The starting design is a nanobody modelled against a DUF4406 domain-containing protein from Bacteroides. Both chains are numbered sequentially, without an antibody numbering scheme.

Target: MNKSVYISLPITGIPHQYVKRKSDLIKKALKQKGYIPISPLEISPEPDKPISYYMGRDIMALLECQAVFFCRGWEKSNGCLLEYHAAQIYGLELIFEEGTEKSLEKVQNAFCSHCGSASVCNRHTQLRGGCQSLLLFTFKVEEALWNK

Starting design: QVQLVESGGGSVQAGGSLRLSCAASGRTFSIYLMAWFRQAPGKERENVAVINLDDGDTYYAESVKGRFTISRDNAKNTVYLQMNSLKPEDTAVYYCAARTKRYQRYVTEETYDYWGQGTQVTVSS

The nanobody leans mainly on CDR3. Its Arg105 lies against the target's Ile11 and Tyr54 and forms a salt bridge with Asp58. Its Tyr106 nestles among the target's Ile11, His16, Leu41, Pro45, Glu46 and Tyr54, hydrogen-bonding to the Ser44 backbone. The binder's Tyr32, Val50, Tyr59 and Val107 together cover the target loop from Gly13 to Pro15.

All structures here are computed, and each mutation's effect is inferred from them rather than measured. Every step mutates the best binder so far, called the template, and is compared with it.

## Step 1

What does R102K+Y103L+R105I+Y106H do in CDR3?

Result: It underperforms badly in silico, and the template stays. The variant cannot be placed reliably, so its contacts are unknown. The binder's Arg102 and Tyr103 only graze the target, making the loss of the well-connected Arg105 and Tyr106 the likelier cause.

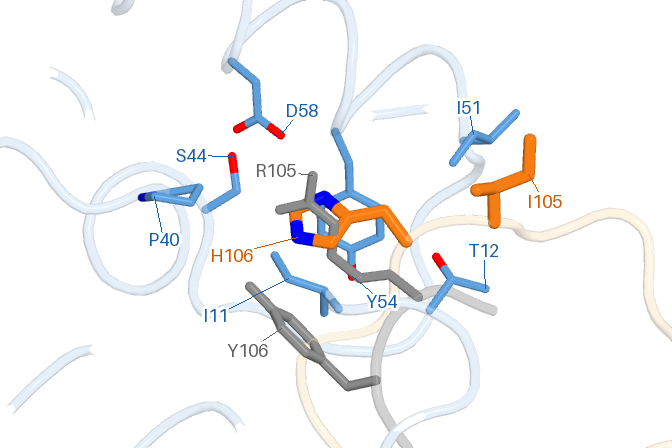
Y106H and R105I are laid onto the template's pose near target Ile11, Ser44, Tyr54 and Asp58, with old side chains gray, new ones orange and target residues blue. These views use one predicted model apiece and draw its polar contacts as dashes; the text follows the consensus of the predictions, so the two can differ.

## Step 2

How does Y32H+L33F+D57E+R102K fare?

Result: These mutations are expected to hurt and are dropped. The binder's His32 loses the tyrosine's hydrogen bond to target Gly13, while Phe33 moves against that glycine and Glu57 pairs with target Lys76. CDR3 gains some contacts but loosens at target Ile11 and His16. No single cause stands out.

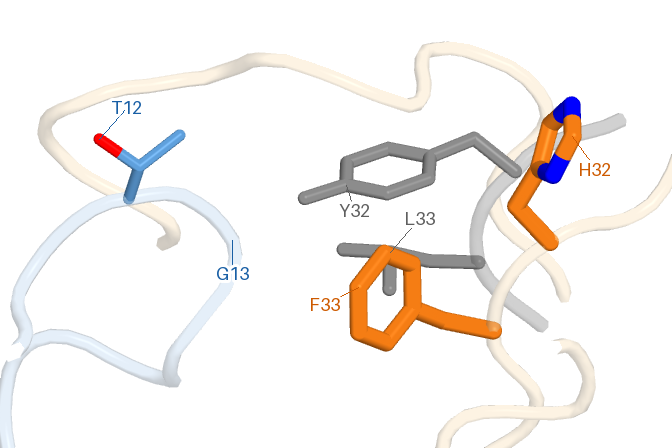
Y32H and L33F are shown beside target Thr12 and Gly13.

## Step 3

What follows from D57T+Y59D+Y106A+V107K?

Result: The variant falls far short of the template in silico, with no dependable placement. It removes two of the binder's aromatic rings and puts charges where Tyr59 and Val107 cover the target's nonpolar Ile14 and Pro15. Any of these could be costly.

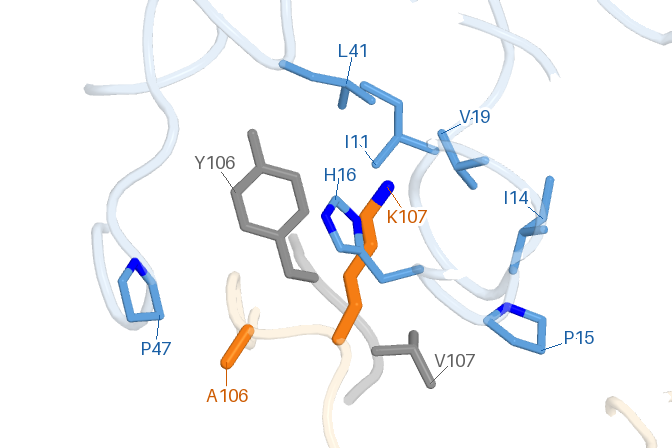
Y106A and V107K are overlaid on the template's pose near target Ile11, Ile14, Pro15 and His16.

## Step 4

What happens with two histidines, R105H+Y106H?

Result: The pair is expected to hurt severely and is discarded. The pose becomes uncertain. Histidine is shorter than either original residue, so it may reach neither the target's Asp58, as arginine does, nor its Ser44 backbone, as tyrosine does.

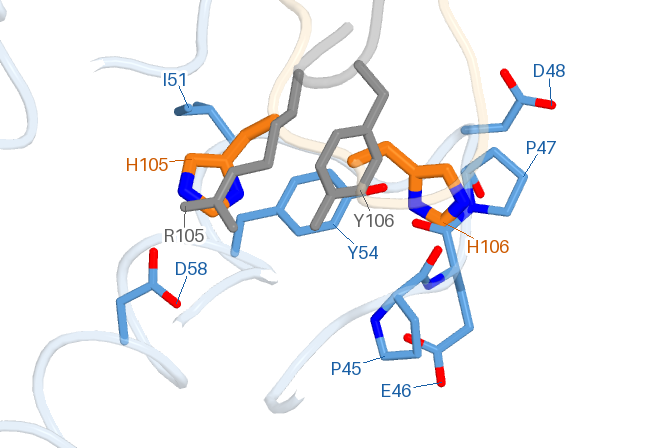
Y106H and R105H are set on the template's pose near target Pro45, Glu46, Tyr54 and Asp58.

## Step 5

How does Y103F+R105F compare?

Result: It heavily underperforms the template in silico, and its position on the target is unresolved. The binder's Tyr103 only brushes target Ile51, so suspicion falls on position 105, where a rigid ring may fit poorly between target Ile11 and Tyr54.

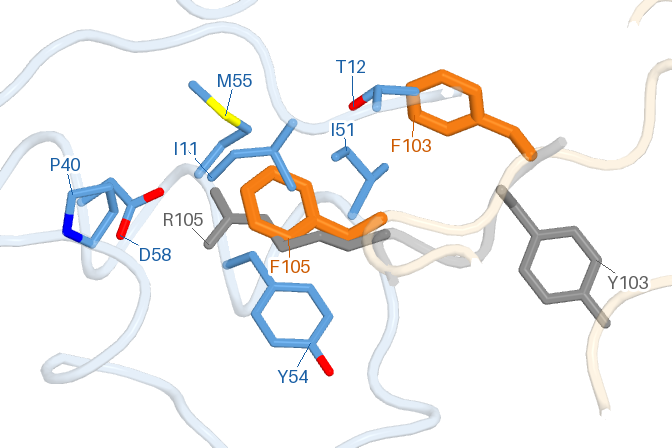
R105F and Y103F appear with target Ile11, Ile51, Tyr54 and Asp58.

## Step 6

What is the effect of Y59P+Y106N?

Result: A large setback is expected, so the template stands. No trustworthy pose emerges. The binder gives up one ring over target Ile14, Pro15 and Tyr18 and another beside Leu41 and Pro45. Neither replacement offers as much surface, and proline may also distort the binder's strand.

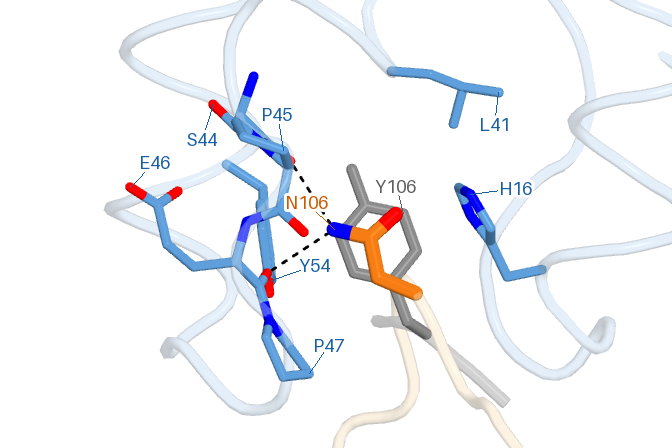
Y106N is shown among target His16, Leu41, Ser44 and Pro45.

## Step 7

What does Y32L+R102K change?

Result: It outperforms in silico and becomes the template. The binder's Leu32 gives up the hydrogen bond and close contact with target Gly13, and Lys102 loses a faint touch on Thr12. These contacts do not explain the gain, but they suggest that losing that hydrogen bond is not enough to account for step 2.

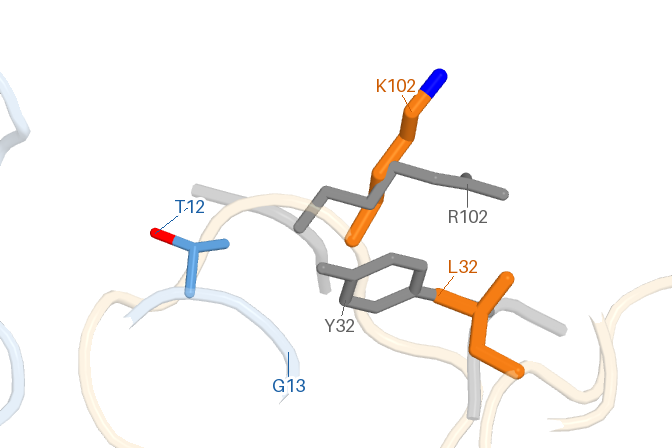
Y32L and R102K are drawn with target Thr12 and Gly13.

## Step 8

Where does R105V+V107M lead?

Result: This pair is expected to hurt greatly and is set aside, with no reliable complex to inspect. Valine is probably too short to replace the binder's arginine against target Tyr54, while methionine may crowd the Gly13 to Pro15 loop that binder Val107 rests on.

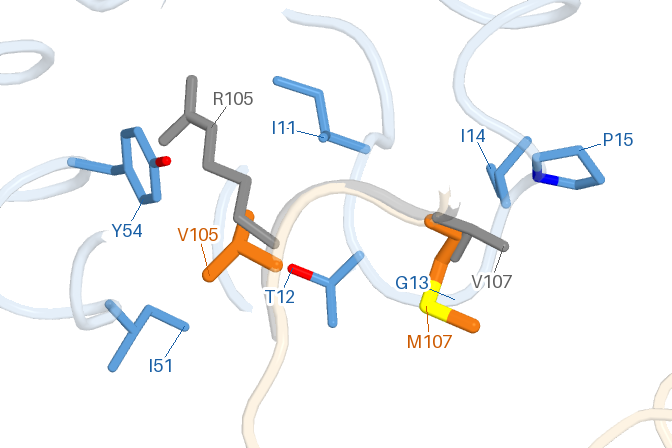
R105V and V107M sit near target Ile11, Ile14, Pro15 and Tyr54.

## Step 9

What does Q104K do by itself?

Result: The mutation is expected to help and is carried forward. The binder's glutamine hydrogen-bonds to target Asp48, whereas lysine forms a salt bridge with it, so the opposite charges plausibly contribute. Binder Tyr103 also settles against target Thr12 and Ile51, although contacts with Tyr54 and His16 are lost elsewhere in CDR3.

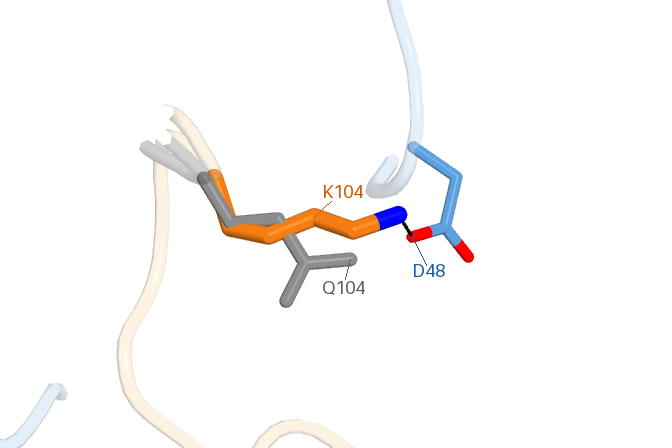
Q104K is shown with target Asp48.

## Step 10

And R105I on its own?

Result: In silico it underperforms by a wide margin, so arginine stays. This one mutation is enough to leave the pose in doubt. Isoleucine cannot pair with target Asp58, and its short, branched shape probably cannot copy the way arginine lies along target Ile11 and Tyr54.

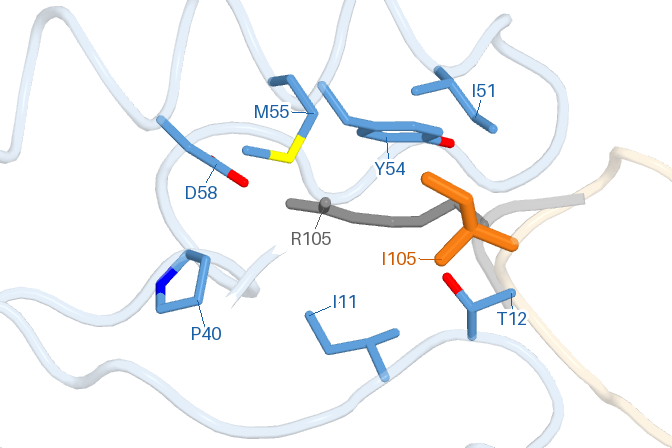
R105I is drawn among target Ile11, Ile51, Tyr54 and Asp58.

## Step 11

What about N52Y+R105I?

Result: Together they are expected to hurt badly, and neither is kept. The binder's Asn52 lies at the fringe of target Gly13, and a larger ring there does not restore a credible pose. Since R105I is damaging alone, little can be concluded about N52Y.

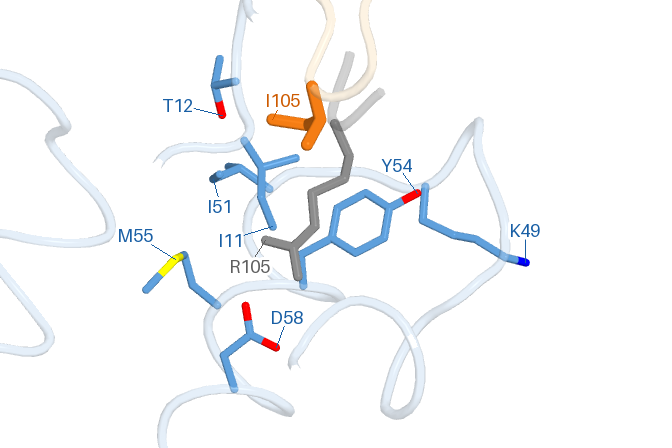
R105I appears with target Ile11, Thr12, Tyr54 and Asp58.

## Step 12

How does L53S+R99H+K104N+R105M turn out?

Result: The set outperforms in silico, and all four mutations enter the template. The binder's Met105 keeps target Ile11 and Tyr54 and adds Thr12, but the Asp58 salt bridge goes. Binder Asn104 likewise gives up the bridge to Asp48, while positions 53 and 99 make no lasting contact.

The binder's Tyr103 shifts from target Thr12 to Pro50 and hydrogen-bonds to the Lys49 and Ile51 backbones. No one mutation can take the credit. Still, methionine is long, flexible and unbranched like arginine, suggesting that shape matters more than charge at 105.

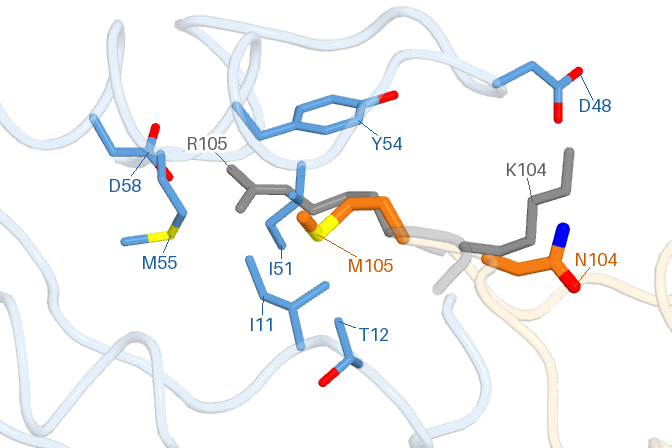
R105M and K104N are shown near target Ile11, Thr12, Asp48 and Tyr54.

## Step 13

What comes of L32Y+D57Q+Y59I+Y103Q?

Result: The variant underperforms sharply in silico and is dropped. Its placement is unclear, but the template has much to lose: binder Asp57 now pairs with target Lys148, Tyr59 covers Ile14, Pro15 and Tyr18, and Tyr103 holds Lys49 to Ile51. The blame cannot be divided.

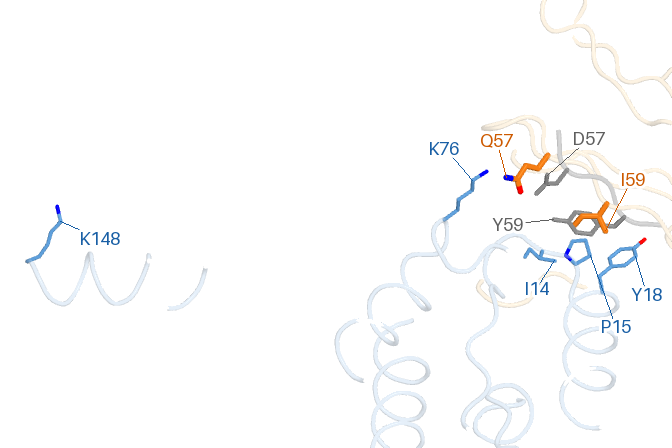
Y59I and D57Q are drawn near target Ile14, Pro15, Tyr18 and Lys148.

## Step 14

How does the binder respond to T58F+Y103T?

Result: The expected harm is large, and the template is unchanged. The binder's Phe58 meets target Asn147, where threonine only skims Lys148. Binder Thr103, however, loses the tyrosine's whole hold on target Lys49, Pro50 and Ile51. Its short reach is the likelier problem.

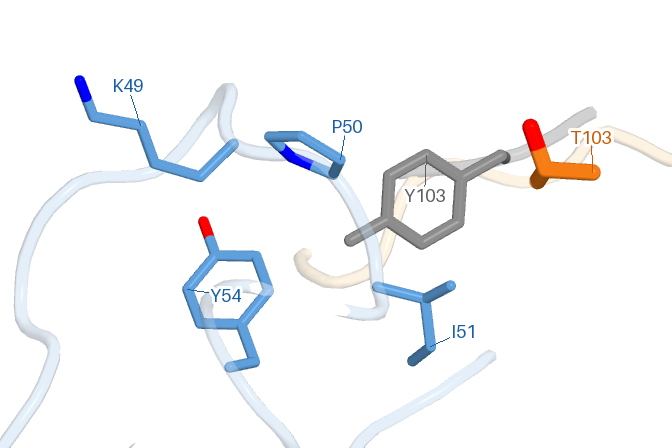
Y103T is shown beside target Lys49, Pro50, Ile51 and Tyr54.

## Step 15

What does V50L+Y103D+Y106G+Y112F bring?

Result: It underperforms drastically in silico and is not kept. No convincing pose remains. The binder loses its two best-connected tyrosines, 103 and 106, while both Val50, which rests on target Pro15, and Tyr112, which grazes it, are altered. Several explanations fit.

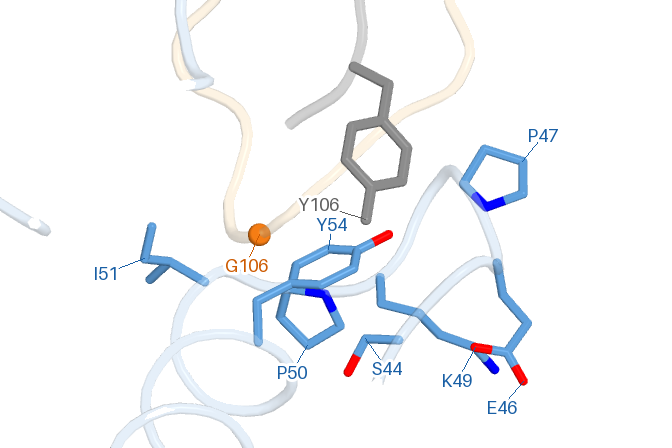
Y106G is placed on the template's pose near target Ser44, Glu46, Pro47 and Tyr54.

## Step 16

What happens with a larger ring, Y106W?

Result: Tryptophan is expected to hurt considerably, so tyrosine remains. The new ring still meets target His16, Pro45 and Pro47 but loses Ile11, Leu41, Glu46, Tyr54 and the Ser44 hydrogen bond. Binder Tyr103 also loses its hydrogen bonds and its contact with target Pro50. The pocket seems matched to tyrosine's size and hydroxyl.

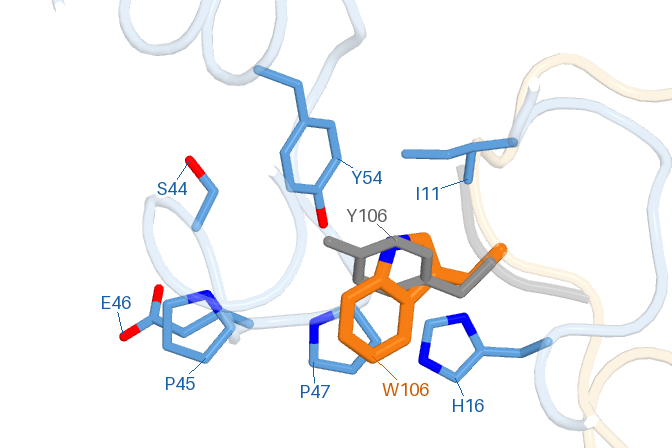
Y106W is drawn among target Ile11, His16, Ser44, Pro45 and Pro47.

## Step 17

How much does V50L alone matter?

Result: It underperforms steeply in silico and is discarded. The binder's Val50 sits against target Pro15, and leucine leaves the pose unsettled despite similar chemistry. There may be no room for the extra carbon. This mutation alone could account for step 15.

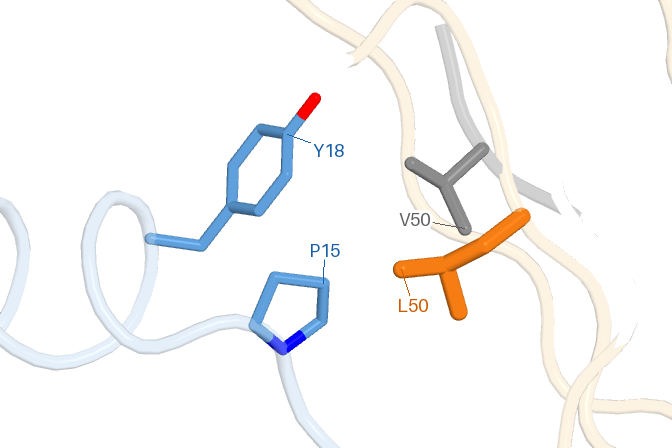
V50L appears beside target Pro15 and Tyr18.

## Step 18

What is the outcome of Y59R+Y103F?

Result: The pair is expected to hurt, and the template holds. The binder's Arg59 keeps target Tyr18 but loses Ile14 and Pro15. Binder Phe103, lacking a hydroxyl, loses both backbone hydrogen bonds and lies against target Thr12, Ile51 and Tyr54. Binder Lys65 also approaches the like-charged target Arg21. Either mutation could be responsible.

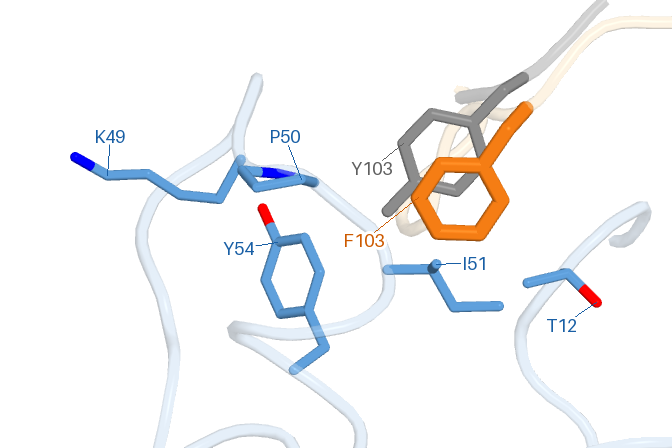
Y103F is shown with target Thr12, Lys49, Pro50, Ile51 and Tyr54.

## The final design

The best design comes from step 12 and carries Y32L+L53S+R99H+R102K+Q104N+R105M. It far outperforms the start in silico, and its interface is predicted with confidence.

Final design: QVQLVESGGGSVQAGGSLRLSCAASGRTFSILLMAWFRQAPGKERENVAVINSDDGDTYYAESVKGRFTISRDNAKNTVYLQMNSLKPEDTAVYYCAAHTKKYNMYVTEETYDYWGQGTQVTVSS

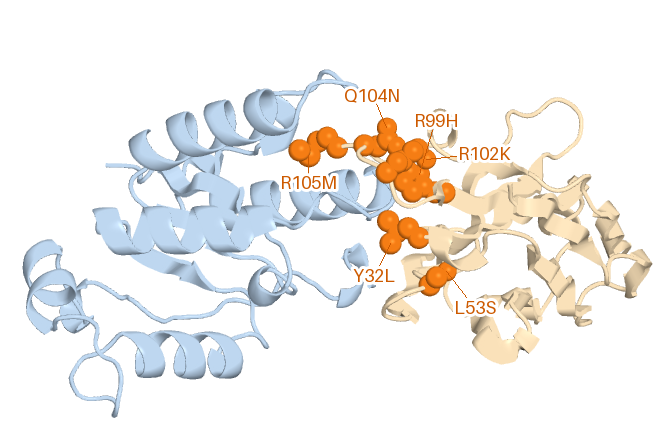
The final complex has the target in pale blue, the binder in pale orange and the side chains that differ from the start as orange spheres.

## What this target wants

The predictions favor a binder anchored through CDR3. Position 106 suits tyrosine, filling the pocket around target Ile11, His16, Leu41 and Pro45 and bonding to the Ser44 backbone. Position 105 suits a long, flexible chain, methionine or arginine, along target Ile11 and Tyr54. Tyrosine at 103 holds target Lys49 to Ile51. Lysine at 104 can usefully pair with target Asp48, but the best design does without it.

Around target Ile14 and Pro15, the predictions favor keeping the binder's compact Val50 and Val107 and aromatic Tyr59. At the rim, binder Asp57 pairs with target Lys148 and framework Asn47 bonds to Gln17 and Tyr18.

The clearest mutations to avoid are R105I, Y106W and V50L, each predicted to be very damaging alone. Smaller residues at 106, valine or rings at 105, and replacements for Tyr59, Tyr103 or Val107 also look unfavorable, though they are tested only in combination.